Scientist: How does an antibody grip a surface where exposed hydrophobic side chains lie among both positive and negative charges? The target is the S1 motif domain of polyribonucleotide nucleotidyltransferase from Bdellovibrio bacteriovorus.

Its sequence is: GKTYKGRIVKIAEFGAFVEILPNTQGLLHISEISNERVRAVSDVLKEGEIIDVKVLEVDRSGRVKLSRK

The starting antibody Fv is: VH: EVTLKESGPALVKPTQTLTLTCTFSGFSPSTGRTEDGWIRQPPGKALEWLANIDIKGDKDYNPSLKNRLTISKDTSKNQVVLTMTNMDPVDTATYYCARGEEFLLIVWGQGTMVTVSS VL: DIQMTQSPSSLSASVGDRVTITCLASEDLWDYLAWYQQKPGKAPKLLIYADDKLQSGVPSRFSGSGSGTDYTLTISSLQPEDFATYYCQQMLSYILTFGGGTKVEIK

The predicted pose of the binder on its target:
């Protein structure tokens, strides 16, 4: 639940990859970007942008899922 | 509790256009994430998603069928309508409507069997 | 499109058996996967969403697990009402795709 400043390193159709710590990237899925439905990630986010995100969970392989809701 | 019911013809001839209506009854709170959709299932075969429409009226279609499908909604009648053009015997299936949230189909109708034959 | 492959296509089991069904995706789903149960003549029913989250009202003998491209539905002790066909569905893309189904039959 802790909020991080993260840098968007890549935009995909299903979400954005966000670097929250050195060598730590997470997925901000398109459904987690806003409380309203987002139709295209690139309409609301761009590479290099700094955003506030929360960690939703970390899977067993250490991959991080993020939310901006 | 919301109930969904599909209605439309049970038999359609090849080349005709199929129109199916999903009618919602009971309590169904709409959120900014509510989506309504159509899914079909040929006899004895797997589920195939057809289309979704969200609360704002934005639509998503199965790309393999996109040129044949139109989804719309009539909020005054609590209805979602699917139109599928140029029907063929391979389109014979049970057609379901469903309500859910982005990417997820939570409440389904009973389905309606549509047979396409001469 | 994200392709979903289920295995086995069918299986026979007895009441009380542990049943495992596999779903393979053509790309990493990041745990964005759902499972549905469909009984003959009925509409599908949502069992599990987001890989391992149990829908309200679903018995705890159902569980989901997996990561990446490989996901598993497990029924820990099969009951008579569990004989059905099970489908996975990826929740990653707005273009929804289902697996081919796994029919669980009485032995």
């Amino acid at each position: 639940g802790k909020t991080y400043k993260g840098r968007i390193v890549k935009i995909a159709e299903f979400g954005a990859f966000v670097e929250i710590l050195p060598n730590t990237q997470g997925l901000l899925h398109i459904s987690e970007i806003s409380n309203e439905r987002v139709r295209a990630v690139s309409d609301v986010l761009k590479e290099g942008e700094i955003i506030d995100v929360k960690v939703l969970e970390v899977d067993r392989s250490g991959r991080v899922k993020l939310s901006r809701k | 509790e919301v109930t969904l019911k599909e209605s439309g013809p049970a038999l359609v001839k090849p080349t005709q256009t199929l129109t199916l209506t999903c009618t919602f009854s009971g309590f169904s709170p709409s959120t900014g994430r509510t989506e309504d959709g159509w899914i079909r299932q040929p006899p004895g075969k797997a589920l195939e998603w057809l289309a979704n429409i969200d609360i704002k009226g934005d639509k998503d279609y199965n790309p393999s069928l996109k040129n044949r499908l139109t989804i719309s909604k009539d909020t005054s009648k609590n209805q979602v309508v699917l139109t599928m053009t140029n029907m063929d015997p391979v389109d014979t299936a049970t057609y379901y409507c469903a309500r859910g949230e982005e990417f997820l189909l939570i409440v389904w109708g009973q389905g309606t069997m549509v047979t396409v034959s001469s | 499109d994200i392709q979903m492959t289920q295995s086995p296509s069918s299986l026979s089991a007895s009441v009380g058996d542990r049943v495992t069904i596999t779903c393979l995706a053509s790309e990493d789903l990041w745990d964005y996967l759902a499972w549905y149960q469909q009984k003959p003549g009925k509409a599908p029913k949502l069992l599990i969403y987001a890989d391992d989250k149990l829908q309200s009202g679903v018995p705890s003998r159902f569980s989901g697990s997996g990561s990446g491209t490989d996901y598993t539905l497990t029924i820990s002790s099969l009951q008579p009402e569990d004989f059905a066909t099970y489908y996975c569905q990826q929740m990653l893309s707005y273009i929804l795709t289902f697996g081919g189904g796994t029919k669980v039959e009485i032995k």

Colleague: All the structures and binding outcomes here are computed, and none is measured. Numbering is sequential along each chain, with no antibody scheme. Binder residues are called heavy or light, and the rest are the target's. Each design is compared with the reference, the best one so far.

Scientist: Light Asp31 in CDR-L1 forms a salt bridge with Lys65 but sits near Asp59. Does binding rise after light D31S?

Colleague: No, it is predicted to stay flat, so the start remains the reference. Serine hardly reaches either residue, and heavy Glu102 loses its bridge to Arg37. Removing attraction and repulsion together may roughly cancel out.

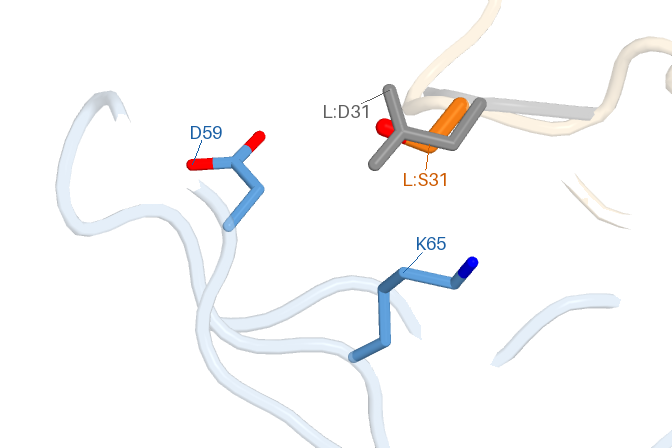
Light D31S beside Asp59 and Lys65, with the old side chain gray, the new one orange and target residues blue. Only one of the repeated predictions is pictured each time, with dashes for its possible hydrogen bonds; only those that persist from model to model count as bonds in the text.

Scientist: Next door, light Tyr32 rests against His29 and Lys65. What would you expect light Y32Q to do to binding, if anything?

Colleague: Probably weaken it, going by the model. Glutamine only grazes His29, which suggests that the broad ring supplies useful packing. Tyrosine stays.

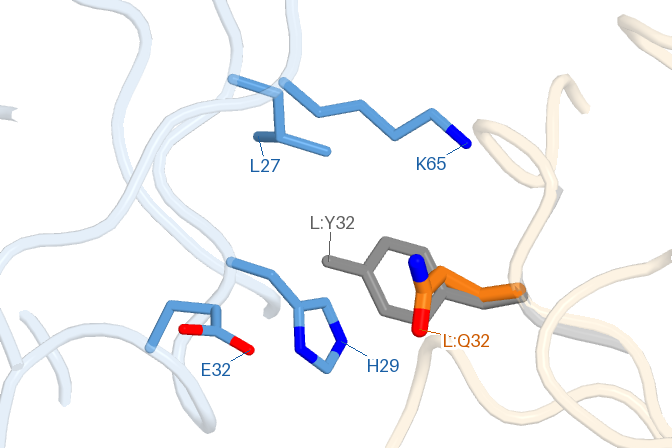
Light Y32Q with target Leu27, His29, Glu32 and Lys65.

Scientist: Light Leu92 in CDR-L3 touches Phe14, and its backbone hydrogen-bonds to His29. How's binding affected by light L92H?

Colleague: Negatively, in the prediction, so leucine stays. The modelled complex is too uncertain for its contacts to explain why.

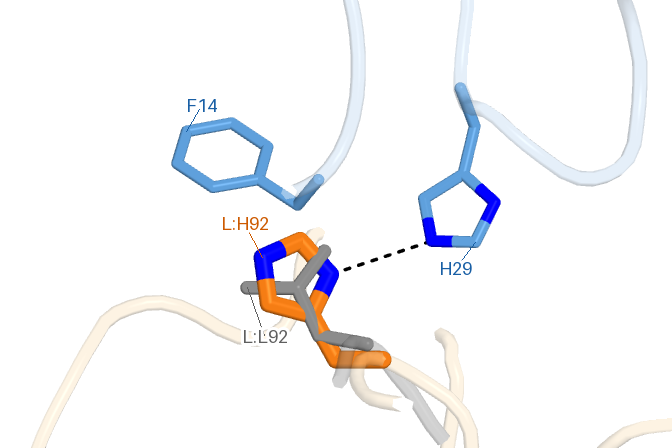
Light L92H with target Phe14 and His29.

Scientist: Heavy Phe103 in CDR-H3 lies across His29, Ile30 and Ser31. Does heavy F103Y raise affinity?

Colleague: No, computed affinity is about level, and the reference stands. Tyrosine keeps His29 and Ile30 but loses Ser31, while heavy Arg33 loses its hydrogen bonds to the target backbone. The shared aromatic ring may preserve enough of the fit.

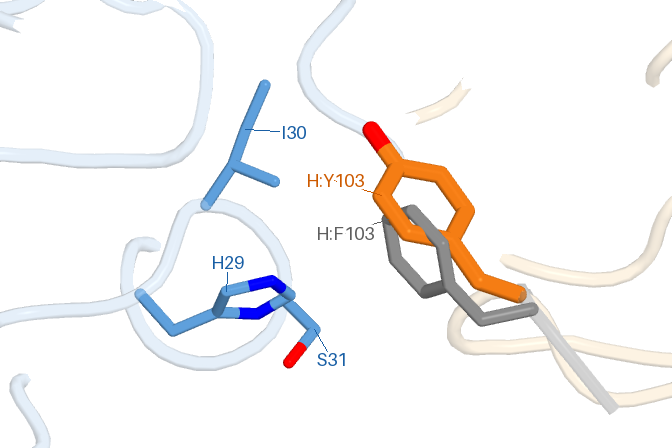
Heavy F103Y with target His29, Ile30 and Ser31.

Scientist: Light Asp28 in CDR-L1 makes a salt bridge with Arg63. What would you expect from light D28L?

Colleague: Probably nothing, as predicted binding is about the same. Leucine scarcely meets Arg63, and light Tyr32 slips off Lys65. Aspartate stays, although its bridge seems to add little, perhaps because water competes for both charges.

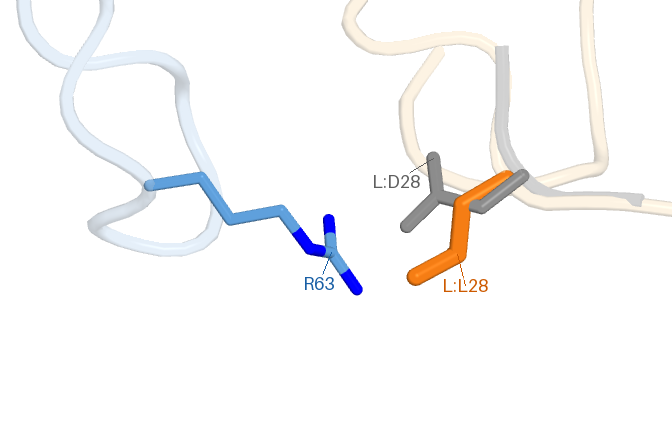
Light D28L with target Arg63.

Scientist: Heavy Arg33 in CDR-H1 hydrogen-bonds to the backbone of Ser31 and Ser34, touches Ser31 and Asn35, and lies near Lys69. How does heavy R33K affect binding?

Colleague: Positively, by the model, and this design becomes the reference. Lysine keeps both hydrogen bonds and lies along Asn35 and Glu36, still near the like charge of Lys69. Its slimmer tip may fit better, but the contacts give no clear explanation, since a salt bridge and a hydrogen bond disappear elsewhere.

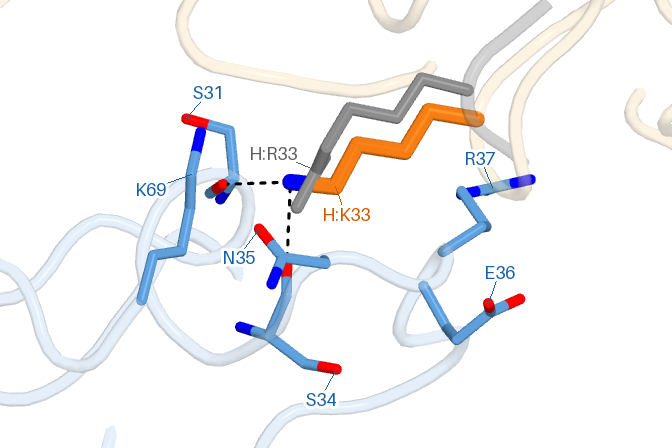
Heavy R33K with target Ser31, Ser34, Asn35, Glu36, Arg37 and Lys69.

Scientist: Back at light Asp28 and its bridge to Arg63, does binding rise after light D28W?

Colleague: No, it is predicted to fall, so aspartate stays. Tryptophan hydrogen-bonds to Asp59 and covers Ser61 and Arg63, but light Asp31 loses its bridge to Lys65 and heavy Phe103 leaves Ser31. Since leucine is tolerated, bulk is a likelier cause than the missing charge.

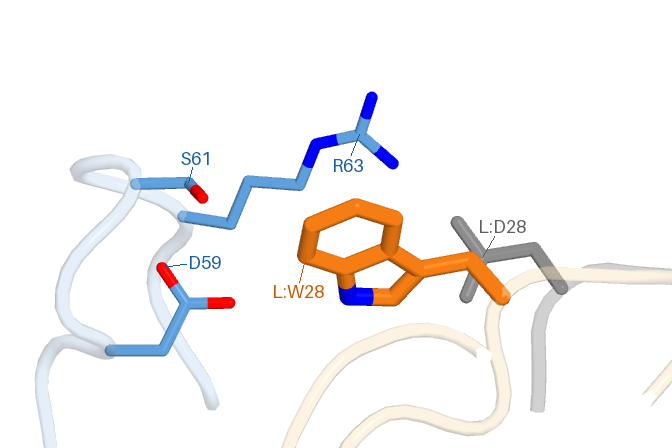
Light D28W with target Asp59, Ser61 and Arg63.

Scientist: Heavy Lys59 in CDR-H2 hydrogen-bonds to Arg39 through its own backbone. What should heavy K59M do, if anything?

Colleague: Probably nothing: modelled binding holds steady, and the reference is unchanged. Methionine makes the same backbone bond, so the side chain seems to matter little.

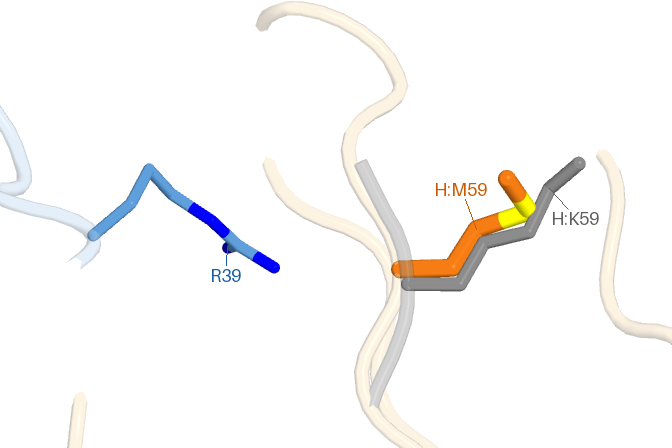
Heavy K59M with target Arg39.

Scientist: In the same loop, heavy Asp54 forms a salt bridge with Arg39. How's binding affected by heavy D54Y?

Colleague: Positively, in the prediction, making this the new reference. Tyrosine lies against Arg37, which trades a bridge with heavy Glu35 for one with heavy Asp58. Arg39 loses contacts, but heavy Glu102 pairs with Lys69 and light Tyr94 bonds to the Val38 backbone. Aromatic rings suit arginine's flat, charged tip, which may explain the gain along with these rearrangements.

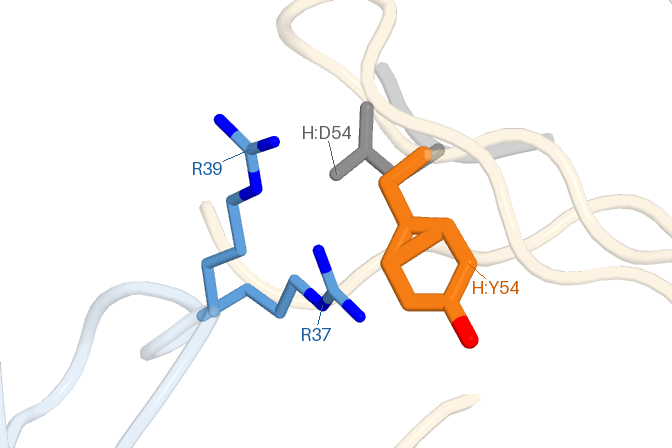
Heavy D54Y with target Arg37 and Arg39.

Scientist: Light Leu92 still touches Phe14 and bonds to His29. Does light L92Y strengthen binding?

Colleague: No, computed binding falls sharply, and leucine stays. Tyrosine keeps both contacts and adds packing with His29, yet heavy Phe103 loses Ser31, light Tyr32 loses Lys65 and light Tyr94 loses Arg37. The larger ring probably unsettles its neighbours.

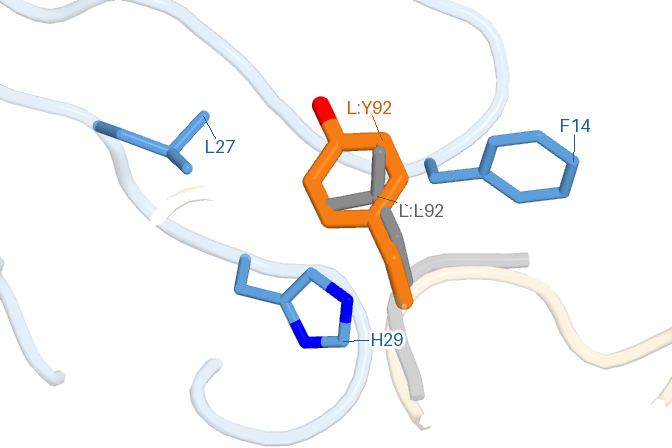
Light L92Y with target Phe14, Leu27 and His29.

Scientist: With heavy Phe103 spanning His29, Ile30 and Ser31, what would you expect from heavy F103R?

Colleague: Much weaker binding is expected, so phenylalanine stays. Arginine holds only His29, while light Tyr32 loses Lys65 and light Tyr94 loses Val38. Given that tyrosine is tolerated, this spot appears to need an uncharged ring that reaches Ile30.

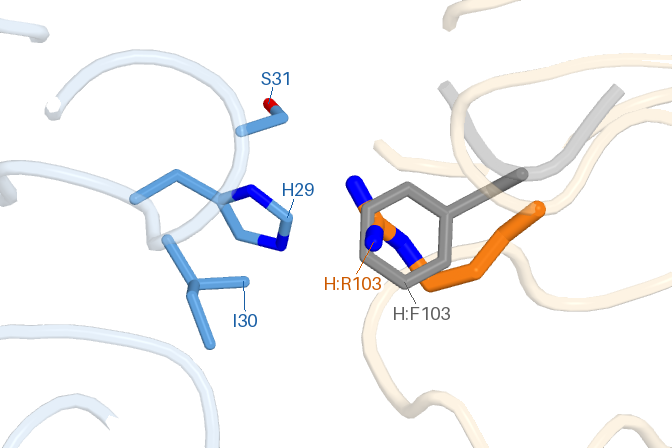
Heavy F103R with target His29, Ile30 and Ser31.

Scientist: Light Ser93 in CDR-L3 has no consistent contact with the target. How does light S93R affect binding?

Colleague: Positively, according to the model, and it is carried into the reference. Arginine forms a salt bridge with Glu13 and leans on Phe14, while heavy Glu102 gains contact with Ser31. Its length and charge probably engage a patch that serine cannot reach.

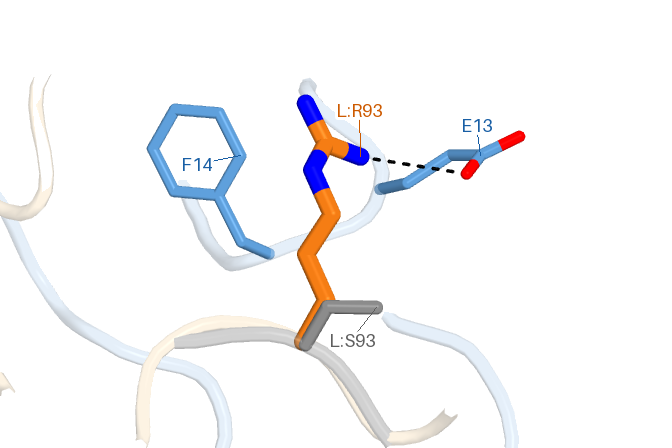
Light S93R with target Glu13 and Phe14.

Scientist: Light Trp30 in CDR-L1 sits against Phe17, Leu27 and Arg63, with its backbone bonded to Lys65. Does binding rise after light W30M?

Colleague: No, predicted binding drops steeply, so tryptophan stays. Methionine reaches Phe14, Phe17 and Leu27 but loses Arg63 and the backbone bond, and light Tyr32 leaves Lys65. Hydrophobicity alone apparently cannot replace the wide, rigid indole.

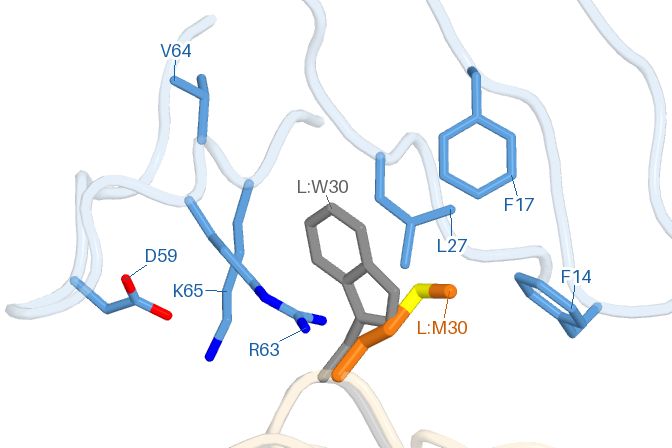
Light W30M with target Phe14, Phe17, Leu27, Arg63 and Lys65.

Scientist: Heavy Glu102 in CDR-H3 touches Ser31 and pairs with Lys69. What would you expect heavy E102R to do?

Colleague: Probably weaken binding, as modelled, so glutamate stays. Arginine bridges to Glu32 instead, giving up both earlier contacts. Another positive charge near Lys69 may also be unfavorable.

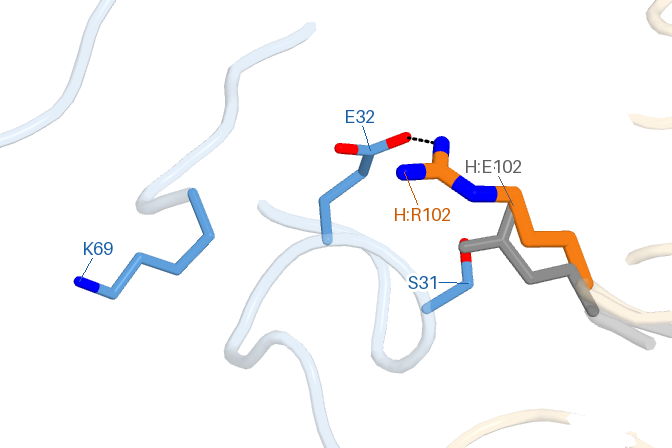
Heavy E102R with target Ser31, Glu32 and Lys69.

Scientist: Returning to light Trp30, against Phe17, Leu27 and Arg63, how's binding affected by light W30P?

Colleague: Very negatively, in the prediction, and the reference stands. No reliable arrangement emerges, so the reason is conjecture: proline removes the indole and restricts the backbone, possibly reshaping the loop.

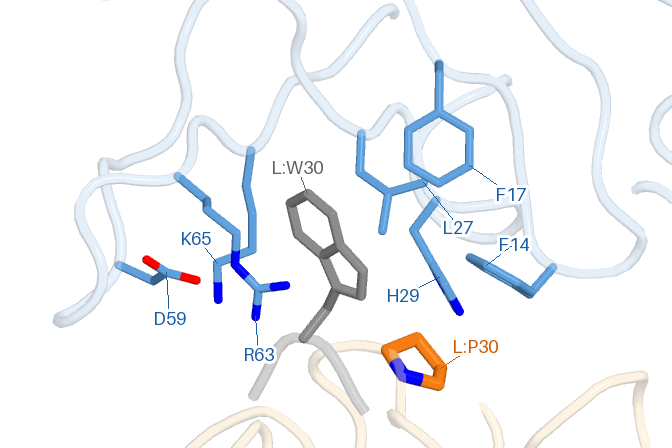
Light W30P laid onto the reference's pose, with target Phe14, Phe17, Leu27, Arg63 and Lys65.

Scientist: Heavy Tyr54 rests against Arg37. Does heavy Y54N raise affinity?

Colleague: No, computed affinity falls a long way, and tyrosine stays. Asparagine only brushes Arg37, which loses its backbone bond with heavy Gly32 and its bridge with heavy Asp58. Heavy Glu102 also parts from Lys69. Both aspartate and asparagine trail tyrosine, which points to the value of the ring.

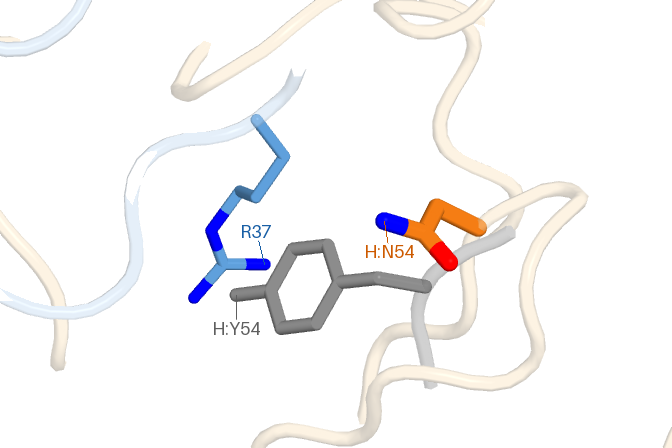
Heavy Y54N with target Arg37.

Scientist: Light Tyr94 in CDR-L3 contacts Ile30, Arg37 and Val38, and hydrogen-bonds to the Val38 backbone. What should light Y94W do?

Colleague: It is expected to weaken binding, so tyrosine stays. Tryptophan exchanges those contacts for a hydrogen bond to Glu13, and heavy Phe103 loses Ser31. Larger and lacking the hydroxyl, it probably cannot occupy the same niche.

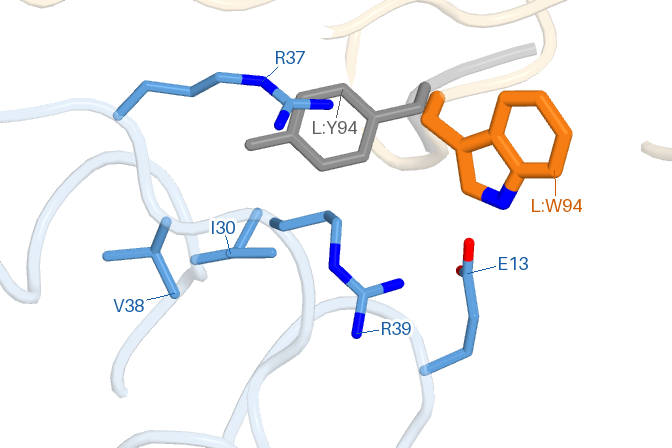
Light Y94W with target Glu13, Ile30, Arg37, Val38 and Arg39.

Scientist: Which design ranks highest overall?

Colleague: The one combining heavy R33K, heavy D54Y and light S93R. It is predicted to bind far better than the start, and its interface is modelled with confidence.

Its sequence is: VH: EVTLKESGPALVKPTQTLTLTCTFSGFSPSTGKTEDGWIRQPPGKALEWLANIYIKGDKDYNPSLKNRLTISKDTSKNQVVLTMTNMDPVDTATYYCARGEEFLLIVWGQGTMVTVSS VL: DIQMTQSPSSLSASVGDRVTITCLASEDLWDYLAWYQQKPGKAPKLLIYADDKLQSGVPSRFSGSGSGTDYTLTISSLQPEDFATYYCQQMLRYILTFGGGTKVEIK

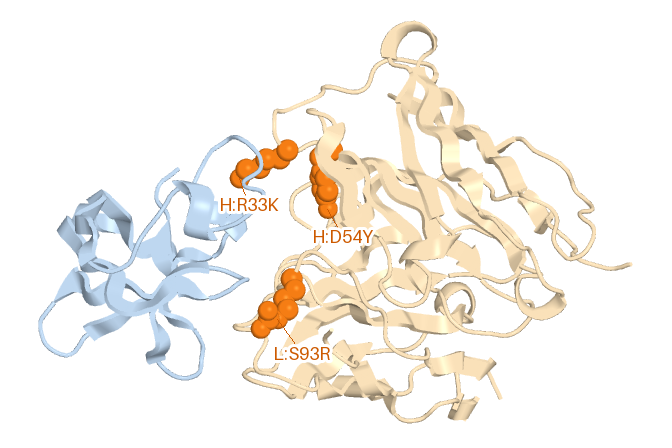
The whole final complex, with the target pale blue, the binder pale orange and side chains that differ from the start as orange spheres.

Scientist: So what does this target want from a binder?

Colleague: The predictions favor closely fitted aromatic side chains: light Trp30 over Phe17, Leu27 and Arg63, light Tyr32 and heavy Phe103 around His29, and heavy Tyr54 and light Tyr94 around Arg37. Tyrosine also serves at heavy 103, while light 92 prefers leucine to either ring tried.

Around that core, they favor lysine at heavy 33 for the Ser31 and Ser34 backbone, arginine at light 93 for Glu13 and Phe14, and glutamate at heavy 102 for Lys69. The charges at light 28, light 31 and heavy 59 each look dispensable.

They argue against replacing the core rings with nonaromatic side chains, reversing the charge at heavy 102, or putting oversized rings at light 28, 92 or 94, where new contacts come at the expense of existing ones.